# Shaping a minibinder for a DUF5071 protein

The target, a DUF5071 domain-containing protein from Burkholderiales: MTPLLPKNSNDVAAAQHLVELGYPAVEPVLKSLFQWLETSGSPVEMVMRRFFAELGAPALDLVRDALTVKIKPVRKHALLRFVLPFWPRSLIAELEQELMALVHGTDVYGLDIHALSLLMRNQVGHAGELESWYRFKTQRLEEHLEALRAIPSSA

The starting design, a 66-residue minibinder: SKALTPEQQAEIELKHVDEEIEDLQAMLDDDDADDDDAAAIKAELALAFYQKMQIEQELHILRQQQ

The two are predicted to dock like this:
Amino acid sequence: MTPLLPKNSNDVAAAQHLVELGYPAVEPVLKSLFQWLETSGSPVEMVMRRFFAELGAPALDLVRDALTVKIKPVRKHALLRFVLPFWPRSLIAELEQELMALVHGTDVYGLDIHALSLLMRNQVGHAGELESWYRFKTQRLEEHLEALRAIPSSA
Amino acid sequence: SKALTPEQQAEIELKHVDEEIEDLQAMLDDDDADDDDAAAIKAELALAFYQKMQIEQELHILRQQQ
């Protein structure tokens, strides 16, 4: 029997019921639940953030695919900022390639910065390389800050 | 040692964005894409071209410092 999905992004009751059923009972709808992570802080998304943050390994392939797909940057941001920081180092290590690919990018969502943070905080990857990416991205932002500070100000 | 120079890092970023542009263009050429996906793909493509221009400008500056 397929569990009943949330009707919309405000259907917290359905979302909470599915979290209470838990894994593996929710396996048939896990991919559908994962899609709520792109609804920009909706009540259902808030429940799903917590659910996937606690779930870990059963969601690993879903997360890997989501980090690899070229669209849906809002879901990537939600994963990097609100889900993956709660995963253990062993799972973050399984995502090293996908996270490094994000570090090699530069985008308006800060996905590269959040991916770099996950790698460095979990000590996943080559420490010297991560430090040089940290310095490179920091220097770029500092140049923007210096430009802003050069604007004449008036009282 | 895996320490990279800023020029090497900008070259890696450029390669990454070129690959993203190629992949996004291929996704856009897929006849099965629906209208909402096509709009999302076009938005990402526009951002990728903007990012490419910024990286190329940064690379130009970095190479002049050699």
């Amino acid at each position: 029997m397929t569990p009943l999905l949330p009707k919309n992004s405000n259907d917290v009751a359905a979302a909470q019921h599915l979290v209470e059923l838990g894994y593996p009972a929710v396996e048939p709808v896990l991919k559908s639940l994962f899609q709520w992570l792109e609804t920009s802080g909706s009540p259902v998304e808030m429940v799903m953030r917590r659910f996937f943050a606690e779930l870990g390994a059963p969601a690993l392939d879903l997360v890997r695919d989501a980090l690899t797909v070229k669209i849906k940057p809002v879901r990537k941001h939600a994963l990097l900022r609100f889900v993956l920081p709660f995963w253990p180092r062993s799972l973050i290590a399984e995502l090293e390639q996908e996270l490094m690919a994000l570090v090699h990018g530069t985008d308006v969502y800060g996905l590269d910065i959040h991916a770099l943070s996950l790698l460095m905080r979990n000590q996943v990857g080559h420490a010297g390389e991560l430090e040089s990416w940290y310095r490179f991205k920091t220097q770029r932002l500092e140049e923007h800050l210096e430009a802003l500070r050069a604007i004449p100000s008036s009282a | 040692s895996k320490a990279l120079t800023p020029e090497q890092q900008a070259e890696i970023e450029l390669k990454h964005v070129d690959e993203e542009i190629e992949d996004l263009q291929a996704m856009l050429d897929d006849d099965d894409a629906d209208d909402d996906d096509a709009a999302a793909i076009k938005a990402e493509l526009a951002l990728a071209f903007y990012q490419k221009m910024q990286i190329e400008q940064e690379l130009h500056i970095l190479r002049q410092q050699q």

The site runs from a target loop carrying K70 and I71, across the G105–Y109 loop, to a helix displaying E129, S132, W133, F136, K137 and R140. The binder lays two helices over it. Every structure and binding outcome here is computed, and none has been measured. Each candidate makes several substitutions in the baseline, the best design so far.

## The first helix and its neighbors

Relative to the baseline, E13I/I41V/E44W/E58F weakens the predicted association. The binder's E13 and E58 both form salt bridges with target R140, and E13 also pairs with target K137. Hydrophobic replacements cannot do that, which may explain the loss, though the candidate's placement is too uncertain to tell.

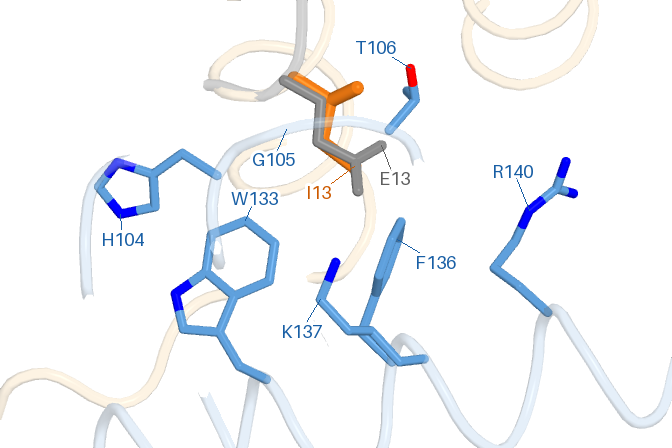
E13I beside target W133, K137 and R140, with the old side chain in gray, the new one in orange and target residues in blue. These views use one predicted model apiece and draw its polar contacts as dashes; the discussion ignores those that don't recur across predictions.

Grafting L4H/E13W/H16Q onto the baseline greatly loosens its predicted grip. No reliable arrangement emerges. Tryptophan removes the charge at binder position 13 and could crowd target W133 and F136, while glutamine replaces a histidine that lies against target H104 and G105.

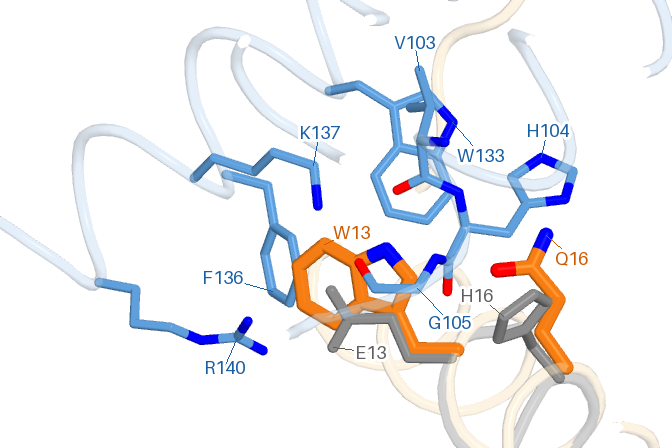
E13W/H16Q overlaid on the baseline's pose, near target H104, W133 and R140.

In this model, K2Y/H16F/L24A appears to leave the binder much worse at binding. Its H16 donates a hydrogen bond to the backbone of target A101, which a phenylalanine side chain cannot do, and alanine shortens position 24's reach toward target K70. Without a dependable pose, both are only suspects.

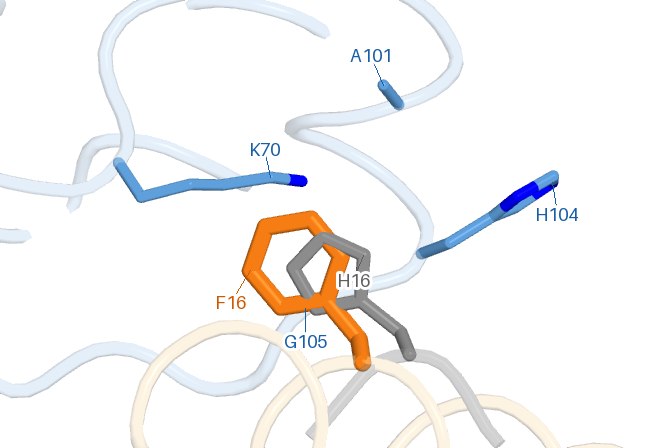
H16F beside target A101, H104 and G105.

L4N/E20R/A40F sharply weakens the predicted association and leaves the docking unresolved. Asparagine gives up leucine's greasy contact with target W133, arginine brings positive charge near target K70, and phenylalanine adds bulk where alanine only grazes target I71. Any of these could contribute.

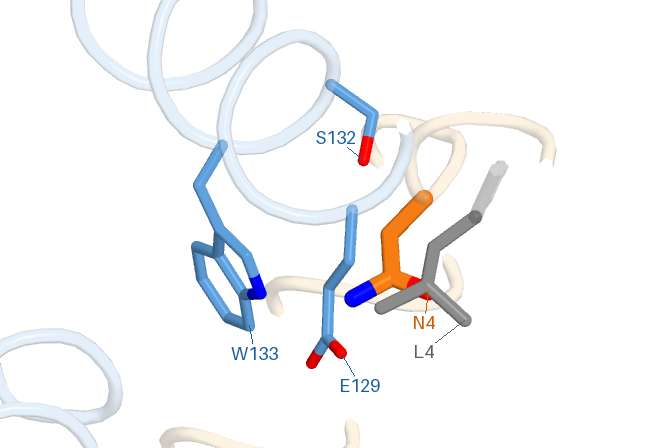
L4N overlaid on the baseline's pose, near target E129, S132 and W133.

Adding Q9L/E13Q/Q51K leaves the predicted grip about the same. On the binder, L9 stays against target W133 and F136 but loses glutamine's hydrogen bonds to target S132. Q13 keeps the same aromatic neighbors without the salt bridges, and K51 trades a hydrogen bond to target T106 for contact with target V108. These polar links are evidently dispensable in this combination.

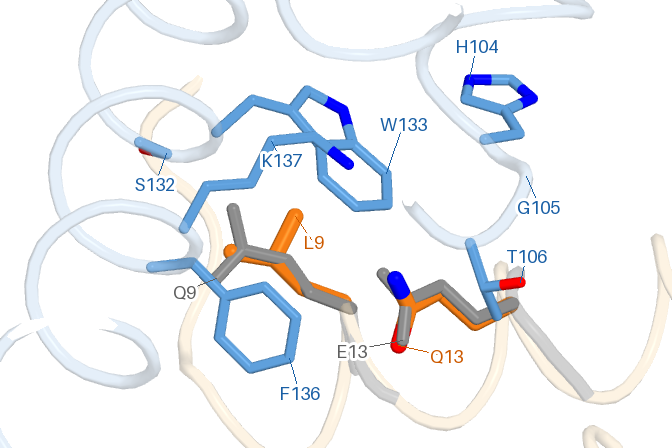
E13Q/Q9L beside target S132, W133, F136 and K137.

With I12L/H16Q/D23Y, the modelled binder appears much worse at binding and has no settled position. The substitutions reshape a contact with target H104 and W133, again replace the histidine beside target G105, and remove a salt bridge to target K70. Their separate effects are unknown.

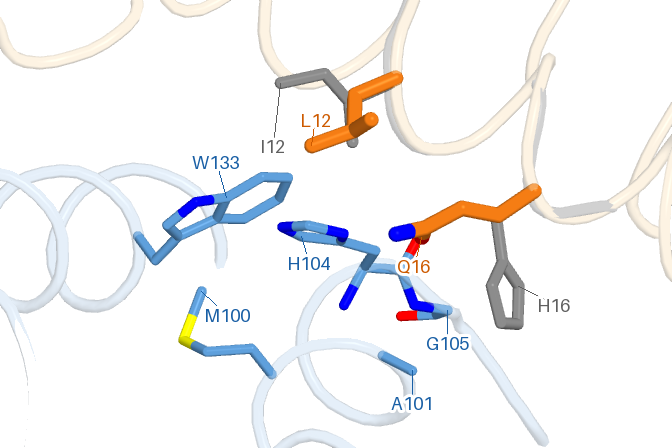
H16Q/I12L overlaid on the baseline's pose, near target A101, H104 and W133.

## Across both helices

Relative to the baseline, P6A/E13Q/L24Y/L47K weakens the predicted association, and its placement is doubtful. E13Q has already been tolerated in other company. A plausible cost is L47K, which puts a charge where leucine rests against target V108 and Y109.

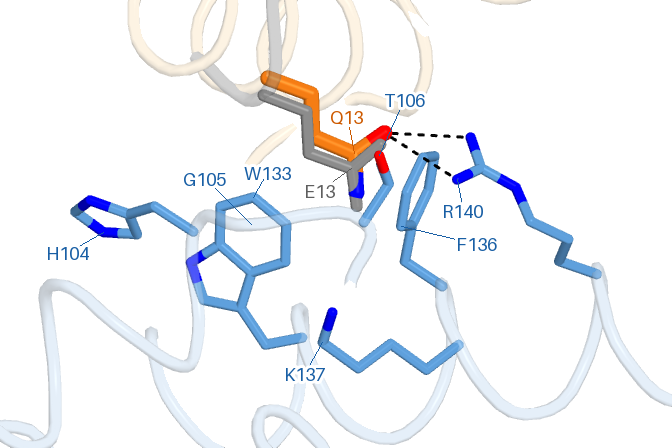
E13Q beside target W133, F136, K137 and R140.

Grafting on K2E/Q9E/E58Q loosens the predicted grip severely. The binder's positions 2 and 9 become acidic in the region of target E129, and position 58 loses the charge that pairs with target R140. Poorer charge matching is a reasonable guess, but there is no trustworthy pose to check it against.

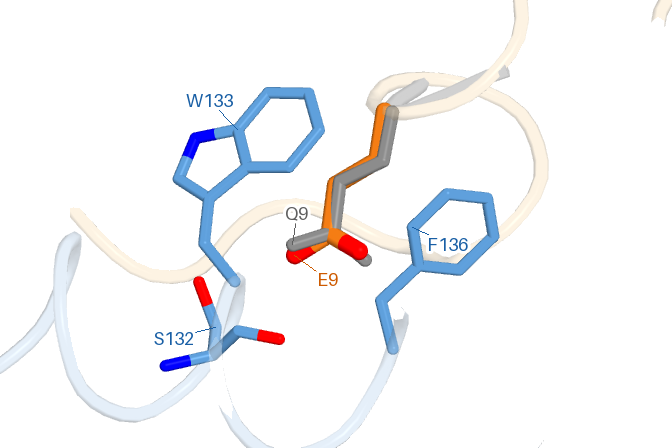
Q9E overlaid on the baseline's pose, near target S132, W133 and F136.

In this model, E20R/D23S/D37S appears to make binding much worse, with no clear docking. Three binder acids disappear from around target K70 and I71, and one becomes an arginine. Repulsion between that arginine and the target lysine would fit both appearances of E20R.

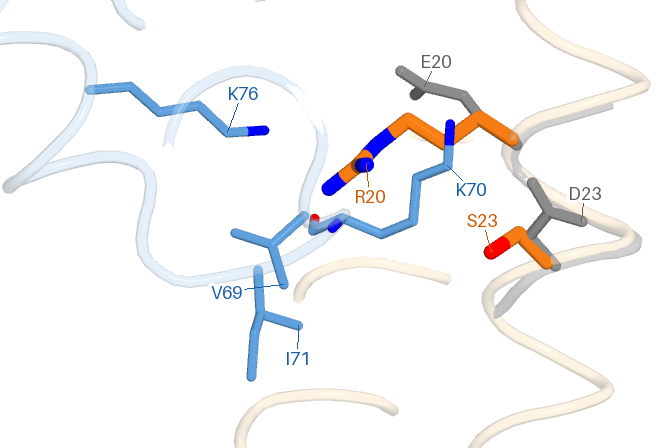
D23S/E20R overlaid on the baseline's pose, near target K70, I71 and K76.

A40L/E44M/L47I weakens the predicted association. These second-helix positions face target I71, P73, V108 and Y109, a patch that looks suited to hydrophobic side chains. Shape may matter more than greasiness here, though the uncertain pose leaves that open.

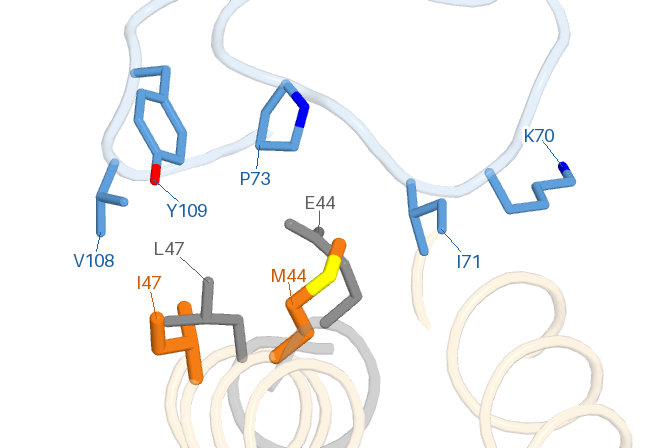
E44M/L47I beside target I71, P73, V108 and Y109.

Grafting Q9K/D23A/Q51I onto the baseline greatly improves its predicted grip, and this candidate becomes the baseline. The binder's K9 keeps a hydrogen bond to target S132 and lies along target W133 and F136, a good setting for lysine's long hydrocarbon stem. A23 still touches target K70, without the salt bridge. I51 gives up the backbone hydrogen bond to target T106 but spreads across target T106, D107 and V108.

Elsewhere, binder E44 gains a hydrogen bond to target Y109, while binder K2 loses its contacts. Broader nonpolar coverage of the central loop may help, but the three substitutions share the credit.

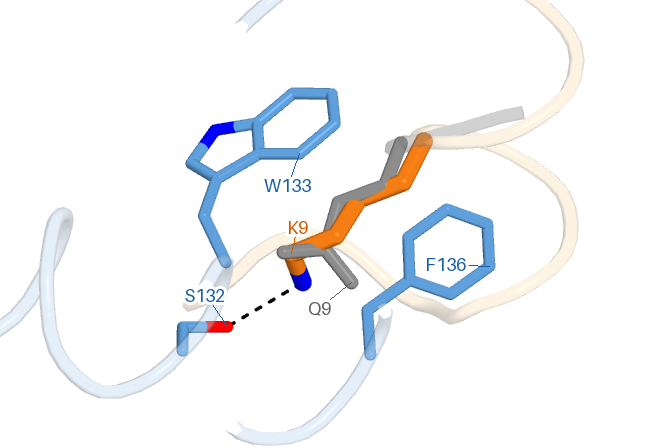
Q9K beside target S132, W133 and F136.

## The central loop and the K70 edge

In this model, I12T/I51K/I55S/E58I appears to leave the binder far worse at binding, with no convincing pose. Three isoleucines turn polar: one against target H104 and W133, and two against target T106. The remaining salt bridge from position 58 to target R140 also goes. Lysine at 51 was tolerated earlier in place of glutamine, but here it displaces a hydrophobic contact that may be worth more.

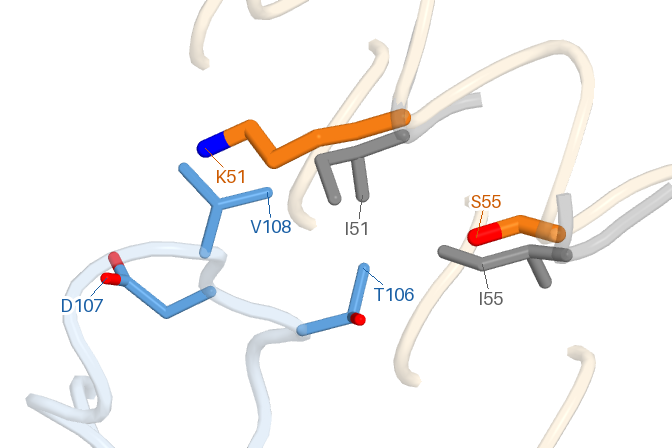
I51K/I55S beside target T106, D107 and V108.

Relative to the baseline, Q8R/H16N/L24Y barely alters the predicted association and is set aside. The binder's N16 retains only the contact with target G105, Y24 shifts from target K70 to I71, and position 8 stays clear of the target. Histidine at 16 is therefore replaceable.

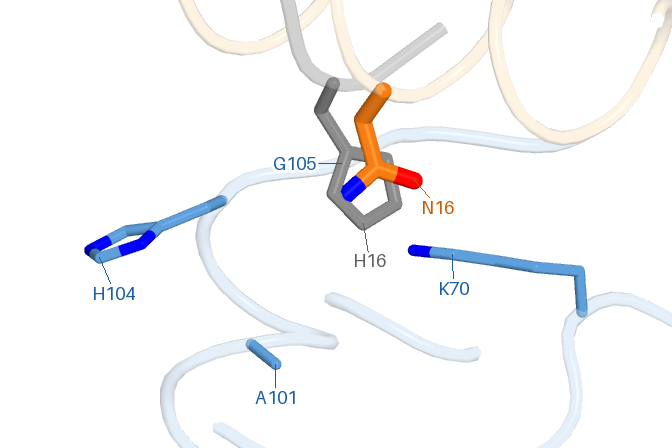
H16N beside target A101, H104 and G105.

Adding P6A/H16N/E20N/D31P improves the predicted grip, and all four carry forward. Where binder E20 only brushed target K70, N20 nestles against it and makes a hydrogen bond, suiting an amide that can accept one from lysine. The binder's N16 touches target H104 and G105, A6 keeps the contact with target F136, and P31 sits in a loop off the interface. N20 is the most visible gain, though it is not tested alone.

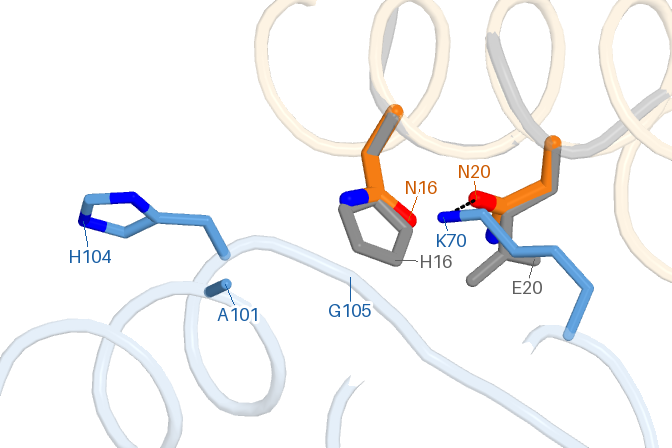
H16N/E20N beside target K70, A101, H104 and G105.

In this model, Q8R/L28I/I41A appears to leave the binder better at binding, so it becomes the baseline. Positions 8 and 28 make no lasting target contact, and 41 only skims target I71 before and after, so their own contacts do not explain the gain. Elsewhere, binder K9 forms a salt bridge with target E129, and binder D37 and A40 close in on target I71. A small change in how the helices sit could be responsible.

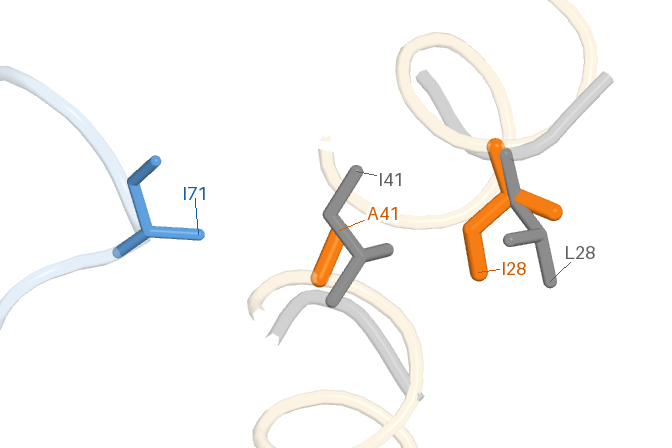
I41A/L28I with target I71.

L24Y/D29A/A40D leaves the predicted association essentially unchanged, and the baseline stays. The binder's Y24 and D40 make hydrogen bonds to the backbone of target K70 and K72 respectively, and binder D37 pairs with target K72. Position 29 remains out of contact. Meanwhile the salt bridge to target E129 disappears, and binder N20 and E44 lose some contact with target K70 and I71, so gains and losses may cancel.

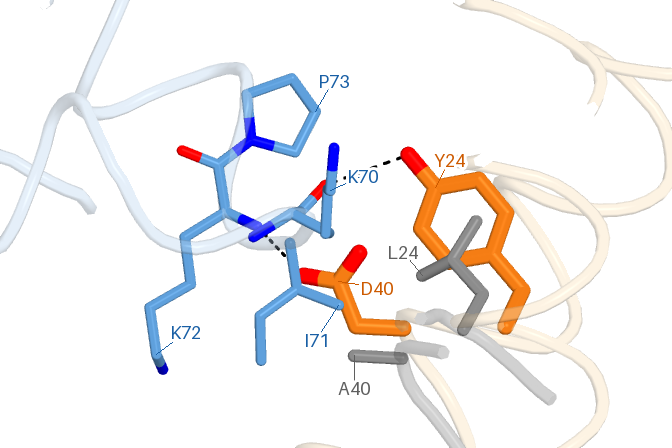
L24Y/A40D beside target K70, I71, K72 and P73.

## The whole interface

The best design carries P6A/Q8R/Q9K/H16N/E20N/D23A/L28I/D31P/I41A/Q51I. It is predicted to bind far better than the starting design, with a confidently modelled interface.

Its sequence: SKALTAERKAEIELKNVDENIEALQAMIDDPDADDDDAAAAKAELALAFYIKMQIEQELHILRQQQ

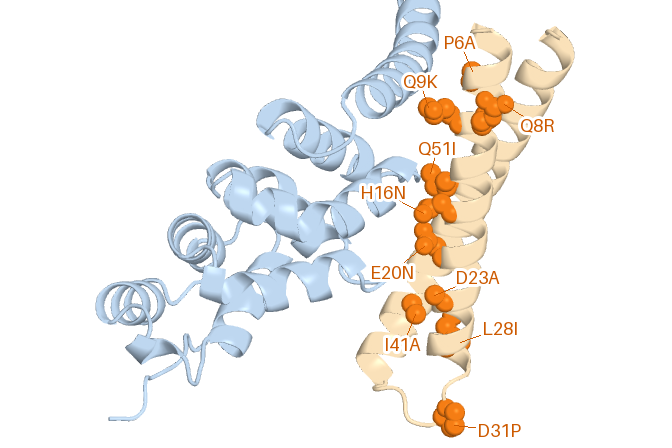
The final complex, with the target in pale blue, the binder in pale orange and side chains that differ from the start as orange spheres.

Since no substitution is tested alone, the lessons are tendencies. Along the target helix, the predictions favor a long, positively charged side chain at binder position 9, covering target W133 and F136 and reaching E129. Binder I12 adds hydrophobic contact, while binder E13 and E58 meet the target's basic K137 and R140 between them, although glutamine at 13 can be tolerated.

At the central loop, the predictions favor hydrophobic binder residues L47, I51 and I55 over target T106–Y109, with binder E44 hydrogen bonding to target Y109. Position 16 suits a compact polar residue such as asparagine, which in the final model hydrogen bonds to the backbone of target A101. Beside target K70, the favored pair is asparagine at binder position 20 and alanine at 23.

The predictions argue against acid at binder position 9, arginine at 20, glutamine or phenylalanine at 16, large hydrophobic residues at 13, 40 or 44, removing the acid at 58, and making the binder's hydrophobic patch over the central loop more polar.